Lab notebook: a minibinder against structural maintenance of chromosomes protein 2-2-like

The target was structural maintenance of chromosomes protein 2-2-like, from a eukaryote.

Target sequence: MAMFKKAEDKYNNLMSEKDIIENDKSKIKKVIKELDEKKETLNLTWVKVNNDFRSISSTVLPDMMAKLEPPQGCSFLDGLEVWVAFGGVWKLSLSELSGGQRSLEVYIC

Starting binder, 63 residues: SSERAERMERRVERSTKAHEEALRLIREIVRKYGGEGAEEKFEELARKADASFREFTEAMKEL

Co-folded model of the target and the binder:
Amino acid sequence: MAMFKKAEDKYNNLMSEKDIIENDKSKIKKVIKELDEKKETLNLTWVKVNNDFRSISSTVLPDMMAKLEPPQGCSFLDGLEVWVAFGGVWKLSLSELSGGQRSLEVYIC
Amino acid sequence: SSERAERMERRVERSTKAHEEALRLIREIVRKYGGEGAEEKFEELARKADASFREFTEAMKEL
């Protein structure tokens, strides 16, 4: 009789532990899904930011291109840097006018 | 936790500074070399770019 009671108690404890594990697994799956959705939103907004910089270049400075990209070897999750390229005419004019020629600021990742 | 939040705040601040510096540089170029009306058009587009950049930084904070 004591042997069967002990076995029943062990079984009930194992079933309770199984329920806890299944609940934790479900919670982890929800967190992964939410993280994936947030990463997609970040990617879409990054595309939108770069489209705005392209609009500026094409409208007011046709020989210039500007974009925000992550540092080399990093992802957009690590932050962004500014990249600007000038056409030949704009590069010469910028060099002649700037006493301290400003390279685009690169923030360390 | 609060350490993770502080790291995210620094990343947002760095990105914000880069964005602001890019706009300041472009504004200077537009003032010196832009044709008539270029400054007004630049400021219109810059307001749109600022709004999109805020969307990006808000999305960054969600991670």

Every structure and every binding outcome below was computed by a prediction model; nothing was measured.

Round 1 tested the substitution R11Y, in helix 1 of the binder. Once this variant was considered, binding was expected to decrease relative to the starting design. R11 had packed against the target's D78. With Y11 the model settled on no reliable placement, so there were no new contacts to read. A likely reason is charge: arginine is positive and suits the acidic D78, while tyrosine is neutral. R11 stayed.

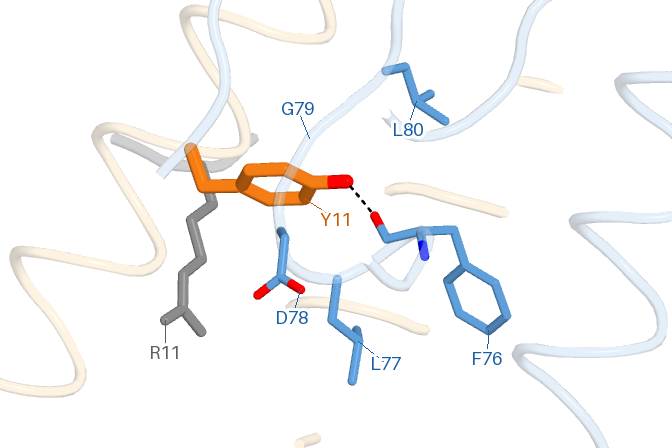
Close-up of R11Y, with the old side chain in gray, the new one in orange and target residues F76, L77, D78, G79 and L80 in blue. In every panel, a dashed line is a polar contact in that particular model; the text goes by what most predictions agree on, which may be fewer bonds.

Round 2 tested E21I + A59I, one substitution in each binder helix. Predicted change in binding: none to speak of. E21 had formed a salt bridge with the target's R102; I21 packed on V82 and L94 instead. I59 kept the contacts of A59 with T41 and L42. Elsewhere, R11 gained a hydrogen bond to the backbone of L77, while E62 lost its backbone hydrogen bond to K38. It may be that greasy contacts made up for the lost charge pair. The pair was not carried forward.

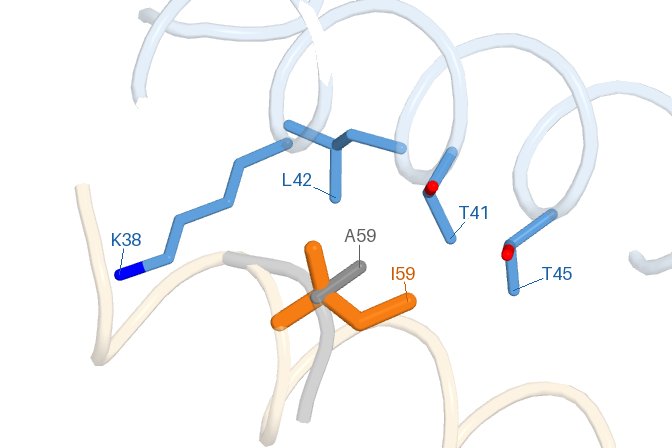
Close-up of A59I beside target residues K38, T41, L42 and T45.

Round 3 altered the binder by A18V + V30H + A59D, the first two in helix 1 and the third in helix 2. Its predicted grip on the target was much loosened. V30 had packed on V60 and L61, A59 on T41 and L42, and A18 had only brushed L80 and V82. The model could not place the variant with confidence. Histidine and aspartate both bring polarity to spots that had touched nonpolar target side chains, which probably hurt, though the three effects cannot be separated. The best design so far was still the starting one.

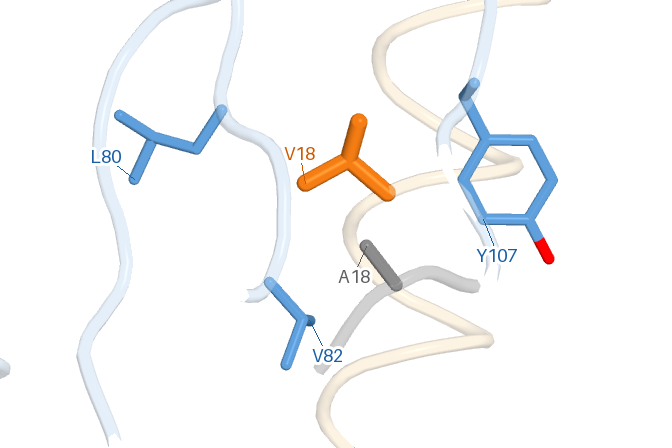
Close-up of A18V, laid onto the earlier design's pose, near target residues L80, V82 and Y107.

Round 4 tested F56M + L63A, in helix 2 and at the binder's last residue. Once both were in place, binding was expected to decrease relative to the best design so far. F56 had packed on L42, T45, W46 and L80, and L63 on K38, K39 and L77. No trustworthy pose came back for the pair. Methionine lacks the aromatic ring and alanine is much smaller than leucine, so lost contact area is a plausible cause, with the blame unassigned. Neither was kept.

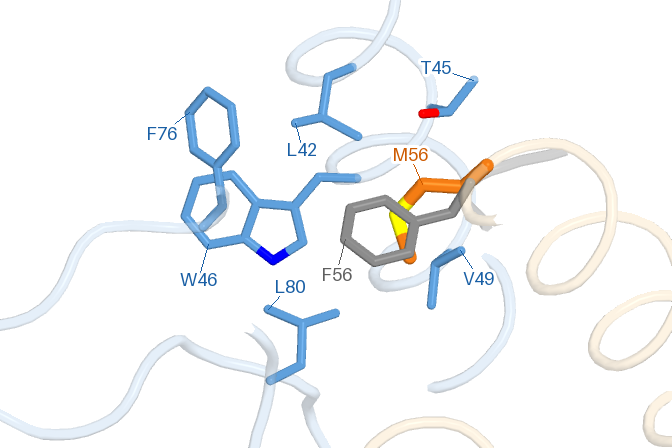
Close-up of F56M, laid onto the earlier design's pose, with target residues L42, T45, W46, V49, F76 and L80.

Round 5 tested R14N + Y33F, both in helix 1. Predicted change in binding: a decrease. R14 had made only passing contact with the target's Y107, while Y33 had packed on W90 and S93. The variant's own position was uncertain in the model. The earlier contacts do not explain the loss, since Y33F removes only a hydroxyl and R14 was doing little. Both residues went back to what they were.

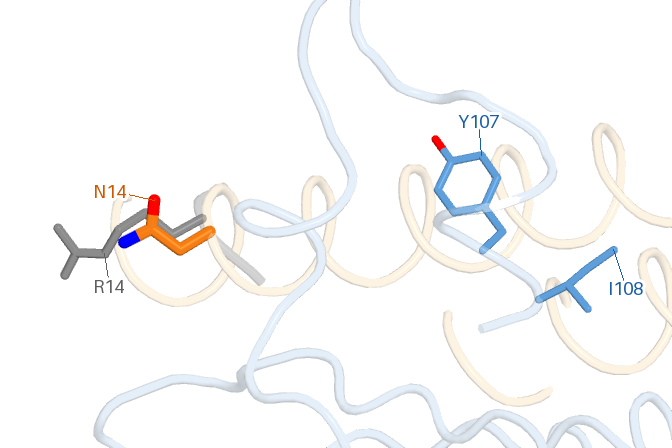
Close-up of R14N near target residues Y107 and I108.

Round 6 altered the binder by I29K alone, in helix 1. Its grip on the target was predicted to tighten. I29 had packed on L61 and W90; K29 packed on M64 and F86. A positive charge beside nonpolar residues looks odd, but lysine's long carbon chain can lie against them while its charged end stays in water, which is the probable reason. K29 was carried forward, making this the best design so far.

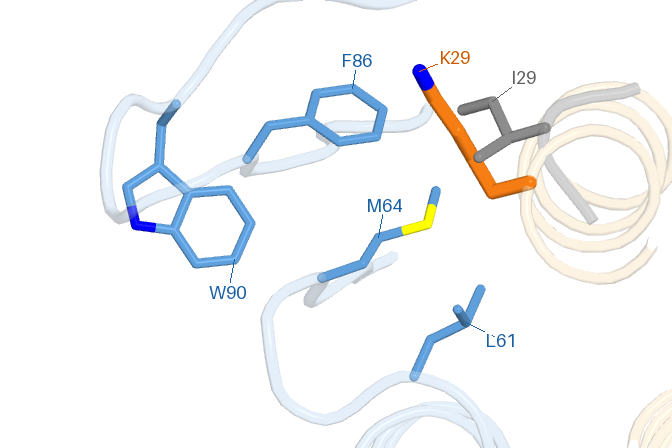
Close-up of I29K with target residues L61, M64, F86 and W90.

Round 7 tested A38E + M60F, both in helix 2. Once the pair was considered, binding was expected to decrease relative to the best design so far. F60 actually improved on M60, turning a loose touch into packing on the target's L42, L77 and G79. Position 38 stayed at the edge of V60, now with a negative charge, and L63 lost its contact with L77. These contacts do not account for the result, and neither substitution can be singled out. Both were dropped.

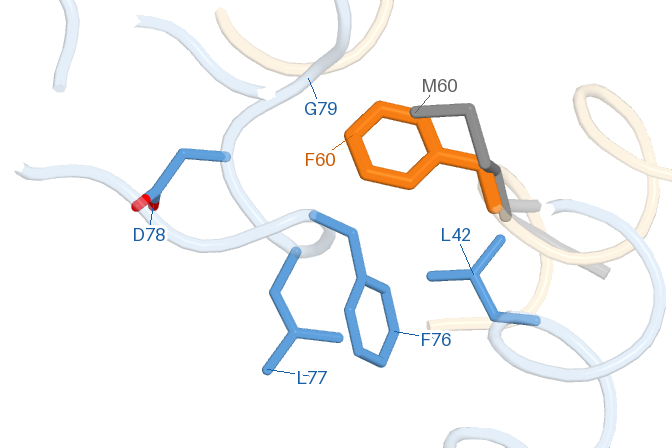
Close-up of M60F with target residues L42, F76, L77, D78 and G79.

Round 8 tested V12I + S15Q + K29I, all in helix 1. Predicted change in binding: a decrease. Position 12 had no steady target contact before or after. S15 had held a hydrogen bond to the backbone of L80, and Q15 lost it. I29 packed on L61 and F86 where K29 had packed on M64 and F86. Since lysine had helped at 29 on its own, its removal probably contributed. K29 and the other two residues stayed.

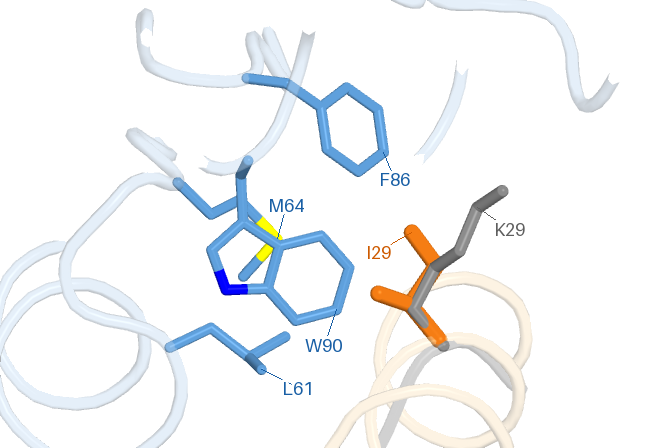
Close-up of K29I, with the old binder laid onto the new pose, near target residues L61, M64, F86 and W90.

Round 9 altered the binder by R11K + F56Y + E62A, the first in helix 1 and the others in helix 2. Its grip on the target was predicted to tighten. K11 still packed on D78 and now formed a salt bridge with it. Y56 kept all four contacts of F56 and added a hydrogen bond to the backbone of F76. A62 kept the backbone hydrogen bond to K38 but no longer packed on that residue. Tyrosine keeps the ring and adds a polar group, which may have helped, though no single substitution can be credited. All three were carried forward.

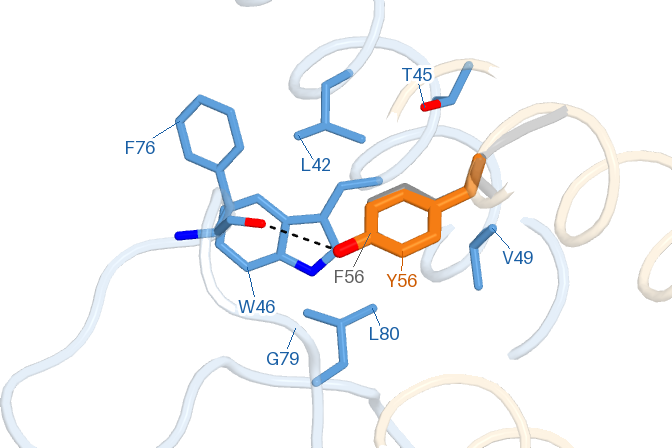
Close-up of F56Y with target residues L42, T45, W46, V49, F76, G79 and L80.

Round 10 tested L23F + K29F + L45M, two in helix 1 and one in helix 2. Once all three were considered, binding was expected to decrease by a wide margin. L23 had packed on F53, K29 on L61, M64 and F86, and L45 on I56 and T59. The model gave no dependable pose for the variant. The lost charge at position 29 is a reasonable suspect, but the other two changes came with it. None was kept.

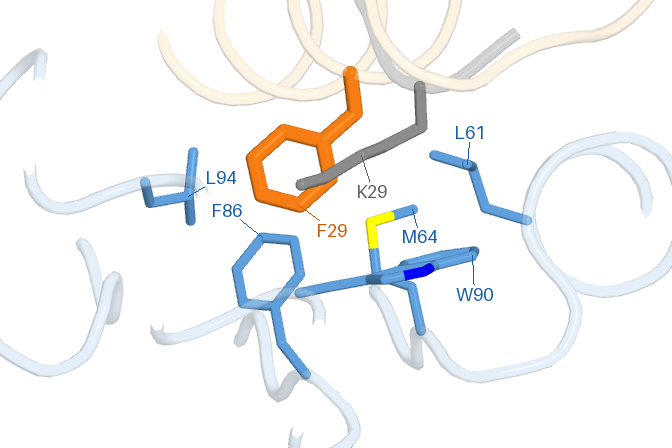
Close-up of K29F with target residues L61, M64, F86, W90 and L94.

Round 11 tested V30S + L45M + L63I, spread over helix 1, helix 2 and the final residue. Predicted change in binding: a decrease. S30 was left with faint contact where V30 had packed on V60 and L61. M45 held I56 and T59 and added S55; I63 held K38 and K39 and added L42. The small, polar serine is therefore the likeliest weak point, though not an isolated one. The best design so far was unchanged.

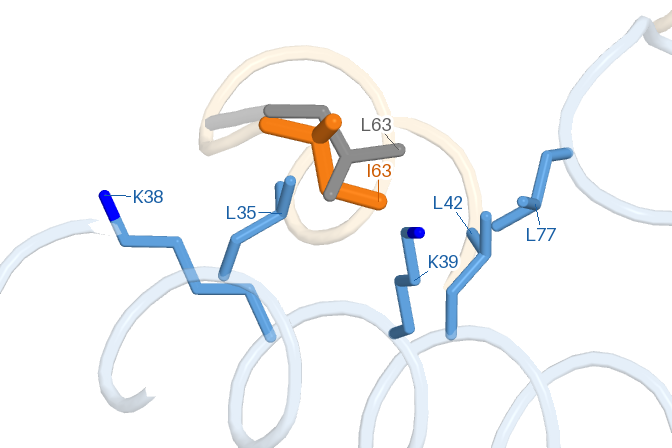
Close-up of L63I with target residues L35, K38, K39, L42 and L77.

Round 12 altered the binder by F53L + Y56L, both in helix 2. Its predicted grip on the target was greatly loosened. F53 had packed on V49 and L68, and Y56 on L42, T45, W46 and L80, with its hydrogen bond to the backbone of F76. The variant had no settled pose to compare. Leucine is greasy but has no ring, so the loss of two aromatic side chains at once is the probable cause. F53 and Y56 remained.

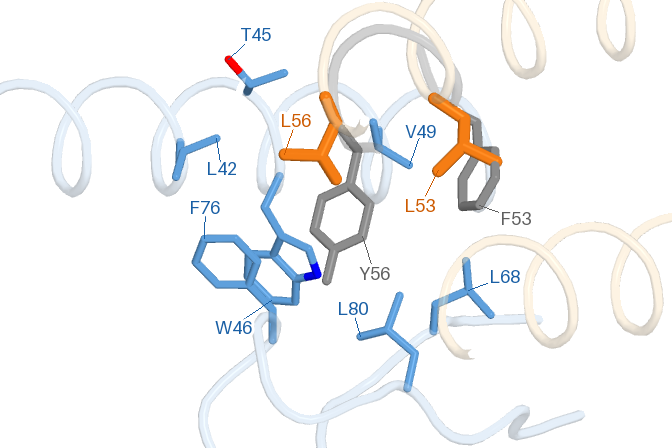
Close-up of Y56L and F53L with target residues L42, T45, W46, V49, L68, F76 and L80.

Round 13 tested I26M + M60F, in helix 1 and helix 2. Once the pair was considered, binding was expected to increase relative to the best design so far. M26 kept the contacts of I26 with F53, I56 and M64 and added L61 and A66. F60 packed on L42, L77 and G79, which M60 had only grazed. Y56 lost its hydrogen bond to F76. Longer methionine and larger phenylalanine probably gained by covering more nonpolar surface, in shares unknown. Both were carried forward.

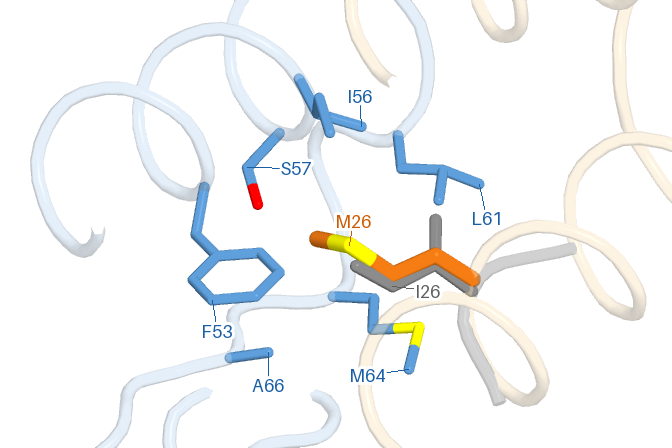
Close-up of I26M with target residues F53, I56, S57, L61, M64 and A66.

Round 14 tested K11R + K29R + F60M, two in helix 1 and one in helix 2. Predicted change in binding: none to speak of. R11 kept the packing and salt bridge with D78 and added a hydrogen bond to the backbone of C109. R29 kept all the contacts of K29. M60 went back to light contact, while Y56 regained its hydrogen bond to F76. Keeping the positive charge at 11 and 29 probably explains much of the tolerance. The lysines and F60 stayed.

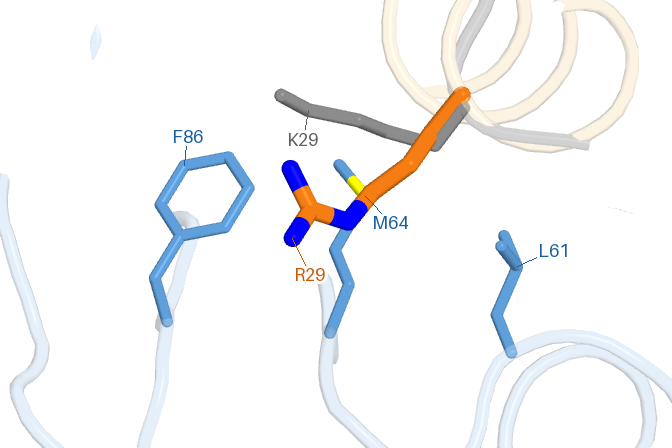
Close-up of K29R with target residues L61, M64 and F86.

Round 15 altered the binder by S15Y + L25V + K48R, two in helix 1 and one in helix 2. Its predicted grip on the target was greatly loosened. Y15 packed on G79 and L80 but lost the hydrogen bond S15 had made to the backbone of L80. V25 packed on F86, and R48 touched D52 as lightly as K48 had. Nearby, K11 lost its salt bridge with D78. Tyrosine is far bulkier than serine and may have disturbed that region, though the substitutions were not separated. None was kept.

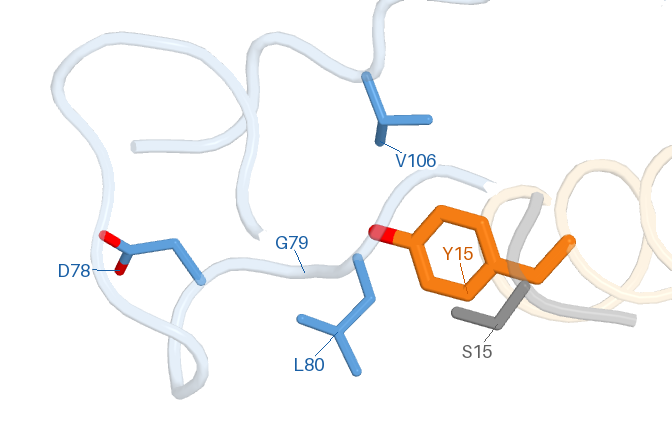
Close-up of S15Y with target residues D78, G79, L80 and V106.

Round 16 tested E21R alone, in helix 1. Once it was considered, binding was expected to stay level with the best design so far. E21 had packed on V82 and hydrogen-bonded to S95, with the like charge of E96 close by. R21 packed on V82 and S95 and hydrogen-bonded to S93. One set of polar contacts replaced another, which may be why removing the like charge brought no visible gain. E21 stayed.

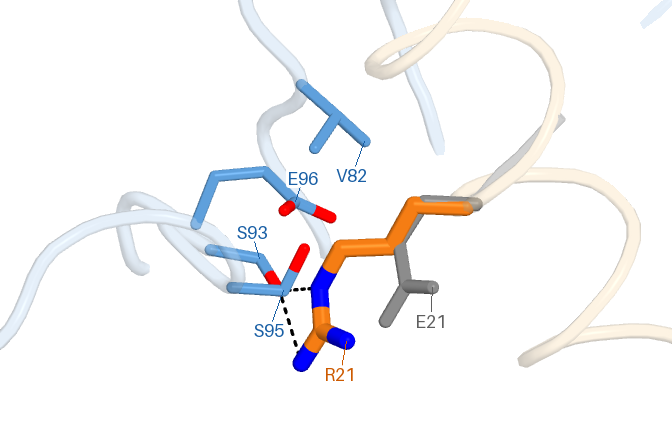
Close-up of E21R with target residues V82, S93, S95 and E96.

Round 17 tested R14A + F42W + L45Q, the first in helix 1 and the others in helix 2. Predicted change in binding: none to speak of. A14 lost everything R14 had held: packing on P71 and L80, and hydrogen bonds to the backbones of D78 and E105. W42 kept I56 but not V60, and Q45 kept I56 but not T59. K11 also gave up its salt bridge with D78. The contacts suggest a loss that the prediction did not show, and they do not say why. The three were not adopted.

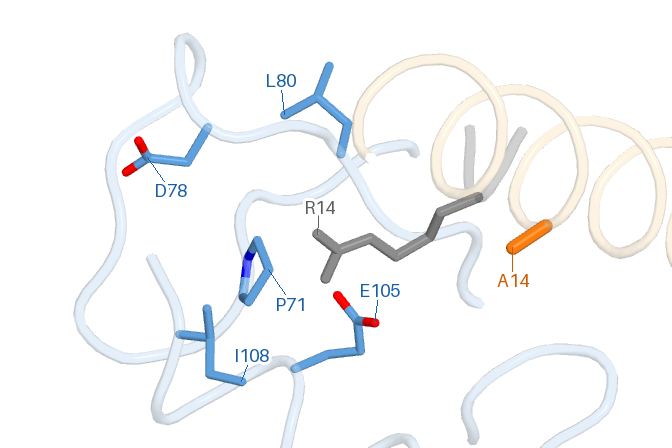
Close-up of R14A with target residues P71, D78, L80, E105 and I108.

The best design overall was therefore the one from round 13, carrying R11K, I26M, I29K, F56Y, M60F and E62A. It was predicted to bind far better than the starting design.

Final binder: SSERAERMERKVERSTKAHEEALRLMREKVRKYGGEGAEEKFEELARKADASFREYTEAFKAL

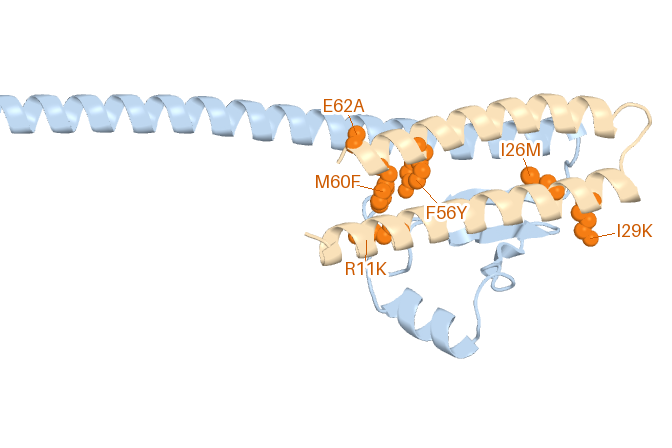
The whole final complex, with the target in pale blue, the binder in pale orange and the side chains that differ from the start as orange spheres.

For this target, the predictions favor a positive charge at binder position 11, facing the acidic D78; lysine and arginine both served, and tyrosine did not. They also favor a positive, long side chain at 29, beside L61, M64 and F86. Lysine there helped on its own, arginine held level in company, and both variants with a greasy residue restored fell back. At 56, an aromatic ring among L42, T45, W46 and L80 looks valuable, since methionine and leucine each appeared in losing combinations. F53, against V49 and L68, probably belongs with it, though it was changed only alongside Y56. Position 30 seems to want a nonpolar side chain for V60 and L61, as histidine and serine both came with losses. Methionine at 26 reached more of the nonpolar surface, but its gain was shared with F60, and F60 itself appeared in better, worse and level variants. Serine at 15 is the cautious choice, because glutamine and tyrosine both lost its hydrogen bond to L80. Positions 21 and, less certainly, 14 look forgiving. What the predictions advise against is giving up the charges at 11 and 29, stripping the rings from 53 and 56, or placing polar groups against V60 and L61.